# Editing a nanobody against a YdhG-like protein

The target was a bacterial YdhG-like domain-containing protein: MFAPKVRKHAPHQFVLDAIEHLSPATRPMFGCLAVYLQEKIVFILRDRPRAPQDNGLWIATTIEHHASLRRDFPNLRSIGVLGKDVTGWQILPADAPDFEEAALRACAMVEARDPRIGKIPKARRKPKSRR

The starting nanobody, numbered sequentially like the target rather than by an antibody scheme: QVQLVESGGGSVQAGGSLRLSCAASGSIFSTRAAAWFRQAPGKGREGVAVIDFAKMYSDAVKGRFTISQDNAKNTLYLQMNSLKPEDTAMYYCAAEGPRWSPGDASSPEAYDYWGQGTQVTVSS

All structures and effects on binding here were computed predictions, and none was measured.

## 1. R32Q

In the R32Q variant, predicted recognition of the target was intact, and the starting design remained the baseline, the best design so far. In CDR1, R32 had only grazed target R125, and glutamine grazed K122 and R125. Removing a positive charge near these basic residues might have eased repulsion, but the position seemed too peripheral to matter.

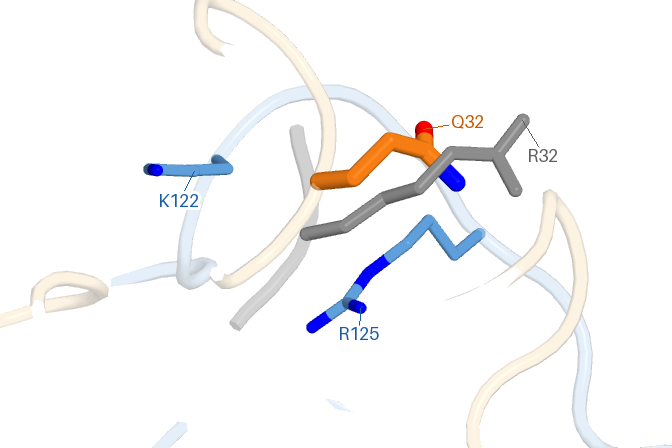
R32Q near target K122 and R125, with the old side chain gray, the new one orange and target residues blue. The close-ups each come from a single predicted structure, whose polar contacts are dashed; the text goes by what most predictions agree on, which may be fewer bonds.

## 2. F53Y, D104F and S106V

With F53Y, D104F and S106V made, the binder was predicted to bind far worse, and the edits were dropped. In CDR2, F53 had rested against target I41 and W89. In CDR3, D104 had touched target P28, while S106 hydrogen-bonded to the backbone of target F30. Valine could not supply that side-chain bond, but the variant had no reliable pose, and no single edit could be blamed.

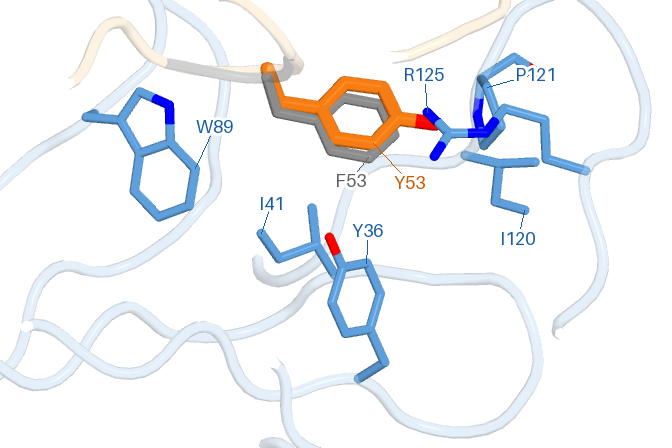
F53Y laid onto the earlier design's pose, with target Y36, I41, W89 and P121.

## 3. F53L, Y57H and D104Q

Next came F53L, Y57H and D104Q, which sharply lowered predicted affinity and were discarded. Leucine removed the aromatic ring beside target I41 and W89, glutamine removed the charge beside target P28, and histidine replaced a CDR2 tyrosine that only brushed target F30. The complex could not be modelled with confidence, leaving the cause unresolved.

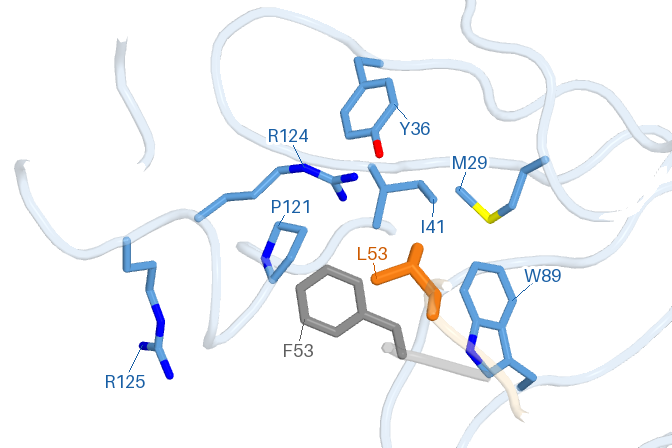
F53L with target M29, Y36, I41, W89 and P121.

## 4. A54L

When the binder carried A54L, its predicted affinity rose, and this variant became the baseline. The small CDR2 alanine had scarcely reached target W89, whereas leucine nestled among target I44, W58, L82, T87 and W89. Binder K55 also gained a salt bridge to target D85, although binder V50 and R99 lost contact with target M29 and P127, respectively. The likely reason for the gain was that leucine filled a hydrophobic pocket, shielding nonpolar surface from water.

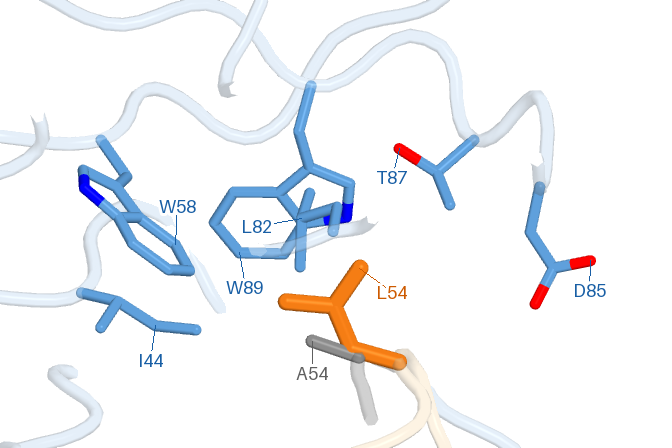
A54L among target I44, W58, L82, D85, T87 and W89.

## 5. L54R, Y57F and S106T

Against the baseline, L54R, Y57F and S106T were predicted to leave a much poorer binder, and were not kept. No dependable pose emerged. Y57F removed a hydroxyl at the fringe near target F30, and S106T kept the hydroxyl that could bond to that residue's backbone. Arginine at 54 was the strongest suspect, since burying a charge in a hydrophobic pocket is costly, but it was not tested alone.

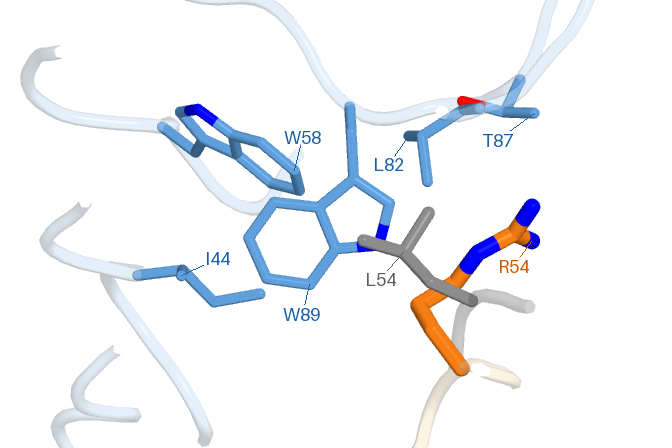
L54R with target I44, W58, L82, T87 and W89.

## 6. G103L

Applied to the baseline, G103L favored binding in the prediction and was carried forward alongside A54L. Both glycine and leucine at this CDR3 position made a backbone hydrogen bond to target R27, and the new side chain added no contact of its own. Binder W100 gained packing against target Y36. Replacing a flexible glycine may have steadied the loop, though the contacts did not establish this.

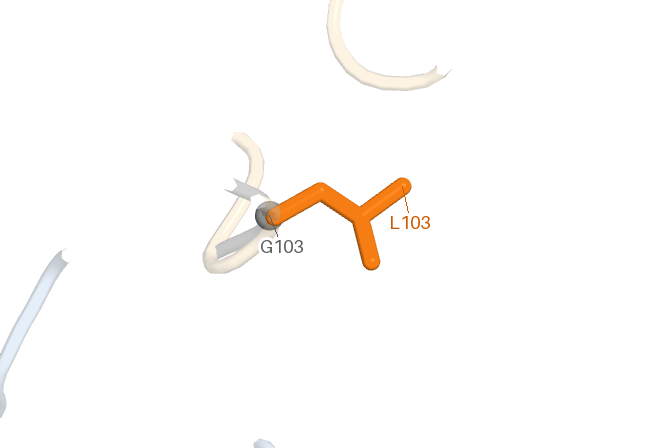
G103L, with no target residue close enough to be drawn.

## 7. A105W

In the A105W variant, predicted recognition was far poorer, so alanine stayed. This CDR3 residue had lain against target R27 and M29 while its backbone hydrogen-bonded to that of target P28. With tryptophan there was no trustworthy pose. Its large, rigid double ring may have been difficult to fit where the two backbones came so close.

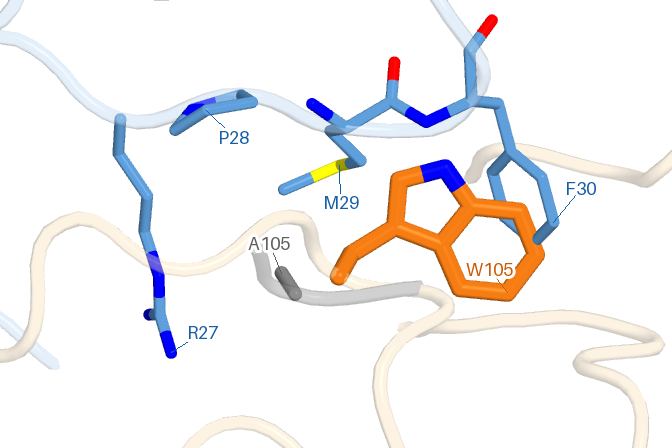
A105W laid onto the earlier design's pose, with target R27, P28, M29 and F30.

## 8. S101T

With S101T made, the binder was expected to bind about equally well, and the baseline stood. Threonine preserved this CDR3 position's backbone hydrogen bond to target R27 but lost serine's contact with target K128. Binder T31 also lost its bond to target R125, and binder W100 its contact with target P127. These links to the target's C-terminal tail apparently counted for little.

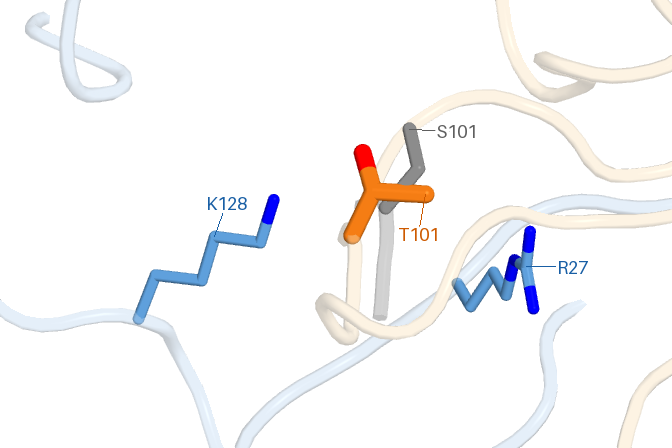
S101T with target R27 and K128.

## 9. F53Y, W100P and A105L

The combination of F53Y, W100P and A105L greatly lowered predicted affinity and was set aside. Y53 kept phenylalanine's contacts and added target A34 and W89, while L105 kept alanine's. The conspicuous loss was in CDR3. W100 had lain against target R27, Y36, R125 and P127, with backbone bonds to K126 and K128, whereas proline merely skimmed R27 and A123. Binder L103 also lost its bond to target R27, although binder D52 gained a salt bridge there. Proline, which lacks an aromatic ring and constrains the backbone, was the likeliest cause, but its effect was not isolated.

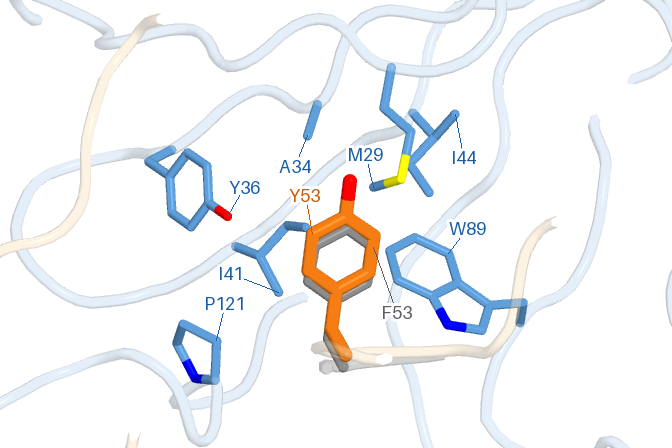
F53Y with target M29, A34, I41, I44, W89 and P121.

## 10. L54M, R99N and W100F

When the binder carried L54M, R99N and W100F, its predicted affinity held steady, so the baseline was retained. Methionine occupied the pocket formed by target I44, W58, L82 and W89, and N99 touched target K128 as arginine had. F100 kept target R27 and Y36 but gave up tryptophan's contacts and backbone bonds with the tail. Unless the edits offset one another, a hydrophobic chain at 54 and an aromatic ring at 100 seemed sufficient.

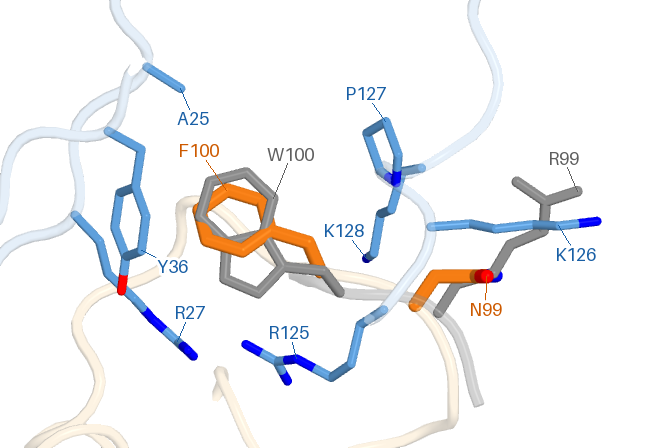
W100F and R99N with target R27, Y36, R125, K126, P127 and K128.

## 11. S58L

Against the baseline, S58L was predicted to leave binding essentially unchanged, and it was not adopted. The CDR2 serine had sat against target F30, yet the larger leucine made only glancing contact, so extra hydrophobic bulk bought no extra packing. Binder T31, E96 and W100 all lost their links to target R125, with W100 meeting R124 instead, again suggesting an adaptable tail.

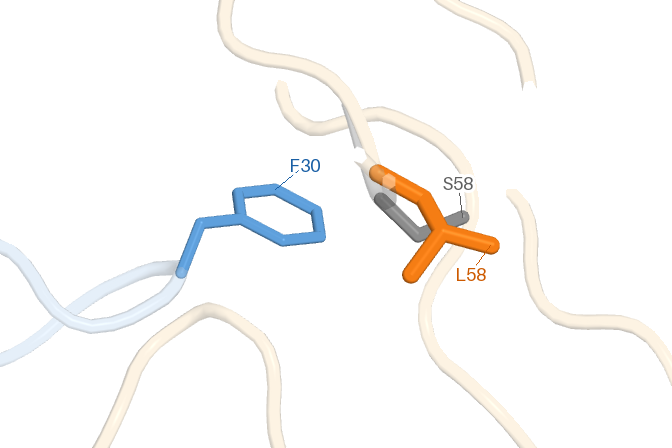
S58L beside target F30.

## 12. D52R

Applied to the baseline, D52R was neutral for predicted binding and was not taken up. The CDR2 aspartate had bridged to target R27 and R125 in the starting design, but by now only skirted R27, Y36 and K122. Arginine lay against target P121. Binder F53 gained a backbone bond to target W89 and binder M56 met target W58, while several polar links to target K122 and R125 disappeared. Tolerance of a charge reversal suggested that the early salt bridges were dispensable.

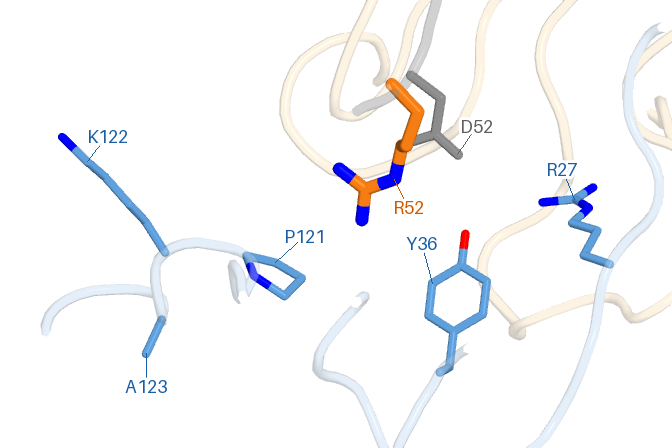
D52R with target R27, Y36, P121, K122 and A123.

## 13. F53M

In the F53M variant, predicted recognition was poorer, and phenylalanine was retained. Its ring had contacted target M29, I41, I44 and P121. Methionine lay instead along target K119, I120 and P121, leaving the hydrophobic patch. New contacts from binder M56 to target W58 and binder S106 to target M29 did not compensate. A flexible chain seemed a weaker fit here than a flat ring.

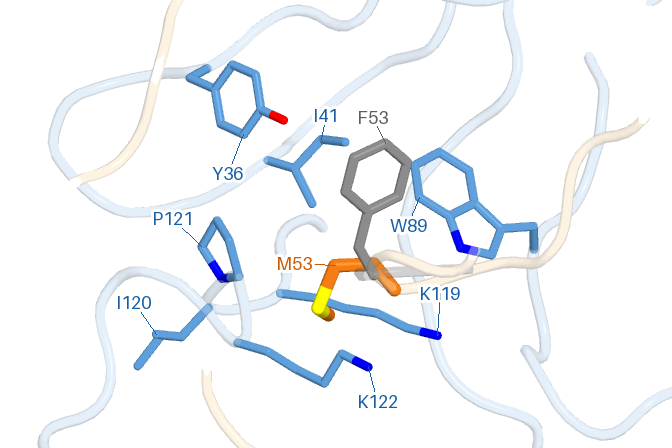
F53M with target I41, W89, K119, I120 and P121.

## 14. I51E

With I51E made, the binder was predicted to bind about as well as before, and the baseline did not change. Isoleucine and glutamate at this CDR2 position were both only marginally in reach of target K122, and binder W100 lost contact with target R125. The added negative charge formed no salt bridge, so being near a lysine was evidently not enough.

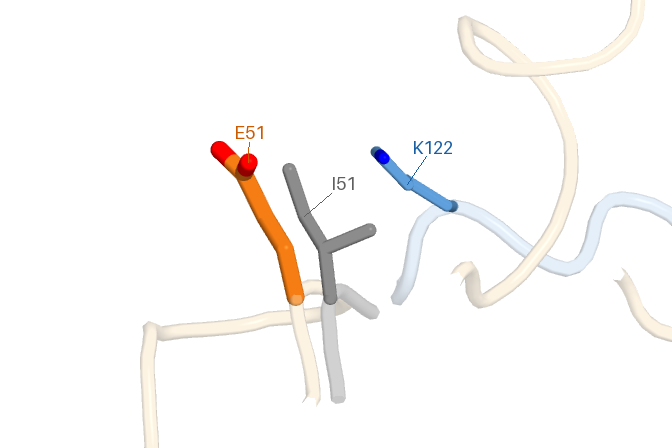
I51E near target K122.

## 15. T31S, S101T and A105Q

Together, T31S, S101T and A105Q raised predicted affinity, and all three entered the baseline. In CDR1, S31 lost threonine's backbone bond to target R125 and only brushed K122 and A123. T101 kept its backbone bond to target R27 and added a side-chain hydrogen bond to it. Q105 preserved alanine's contacts with target R27 and M29 and the backbone bond to P28, perhaps because glutamine could bend where tryptophan could not.

Binder M56 and S106 gained target W58 and M29, respectively, while binder E96 and W100 lost links to the tail. S101T alone had been neutral in step 8, so the gain presumably needed at least one of the other edits.

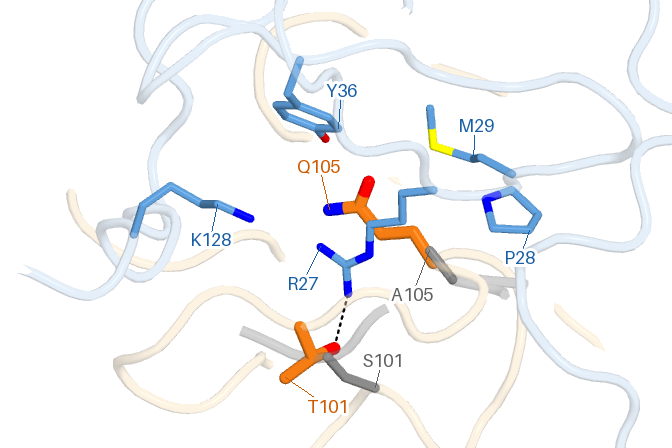
A105Q and S101T with target R27, P28, M29, Y36 and K128.

## 16. L54K

When the binder carried L54K, its predicted affinity fell steeply, and leucine stayed. It had been enclosed by target I44, W58, L82 and W89, and the lysine variant could not be placed reliably. This single edit supported the suspicion from step 5 that the pocket accepted nonpolar chains but resisted a positive charge.

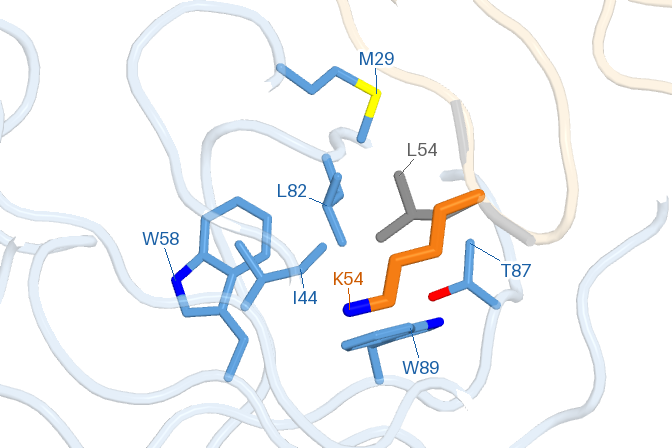
L54K laid onto the earlier design's pose, with target I44, W58, L82 and W89.

## 17. R32L, P102K and Q105Y

Against the baseline, R32L, P102K and Q105Y were predicted to leave a far weaker binder, and were rejected. L32 gained a backbone bond to target K122. In CDR3, K102 remained, like proline, loosely beside target T26, R27 and P28. Y105 kept glutamine's contacts and added hydrogen bonds to target R27 and R124. However, binder T101 lost its side-chain bond to target R27, and binder V50 and M56 lost target M29 and W58, respectively. Losing proline's rigidity or adding a bulky ring may have disturbed the loop, but the contacts did not explain so large a fall.

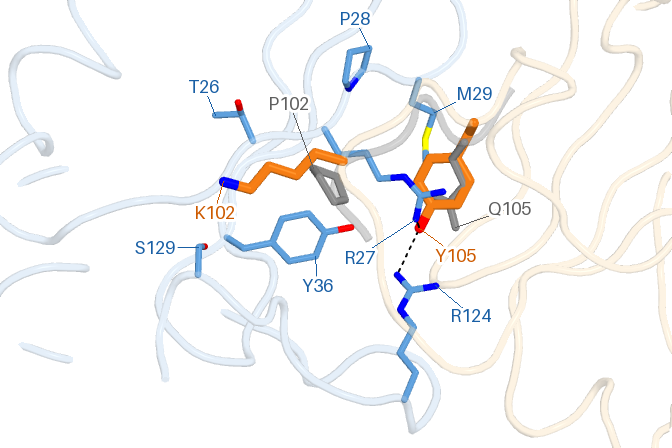
Q105Y and P102K with target T26, R27, P28, M29 and R124.

## What the predictions favored

The best design came from step 15 and carried T31S, A54L, S101T, G103L and A105Q. It had a confidently modelled interface and was predicted to bind far better than the starting design.

Its sequence was: QVQLVESGGGSVQAGGSLRLSCAASGSIFSSRAAAWFRQAPGKGREGVAVIDFLKMYSDAVKGRFTISQDNAKNTLYLQMNSLKPEDTAMYYCAAEGPRWTPLDQSSPEAYDYWGQGTQVTVSS

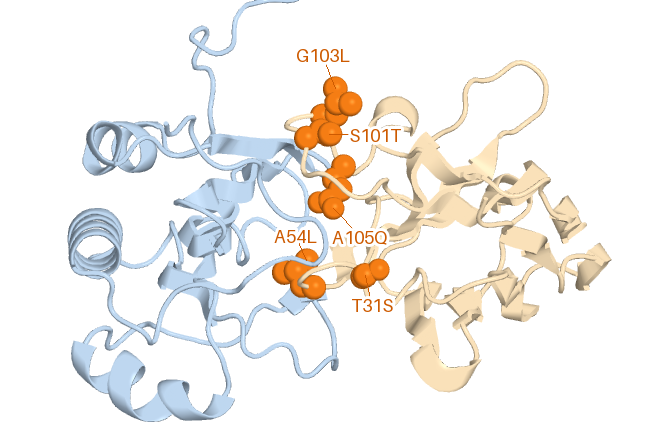
The whole final complex, with the target pale blue, the binder pale orange and side chains that differ from the start as orange spheres.

In CDR2, the predictions favored hydrophobic packing. Binder position 54 suited leucine, or probably methionine, in the pocket of target I44, W58, L82 and W89. Position 53 suited phenylalanine against target M29, I41, W89 and P121. Binder V50 and M56 covered target M29 and F30, and binder K55 and D59 formed salt bridges to target D85 and R48, although these were never edited.

In CDR3, the predictions favored a loop hydrogen-bonded along target R27 to F30, with threonine at 101, leucine rather than glycine at 103, glutamine or alanine at 105, and serine at 106. An aromatic ring at 100 lay against target Y36, and binder E96 paired with target R27. Of these choices, only leucine at 103 improved predicted binding as a lone edit.

The clearest things to avoid were a positive charge at 54, methionine at 53 and tryptophan at 105, with proline at 100 also suspect. Edits at 32, 51, 52 and 58 made little difference alone, and contacts with the target's basic tail came and went, so the predictions favored securing the hydrophobic pocket and the R27 to F30 stretch first.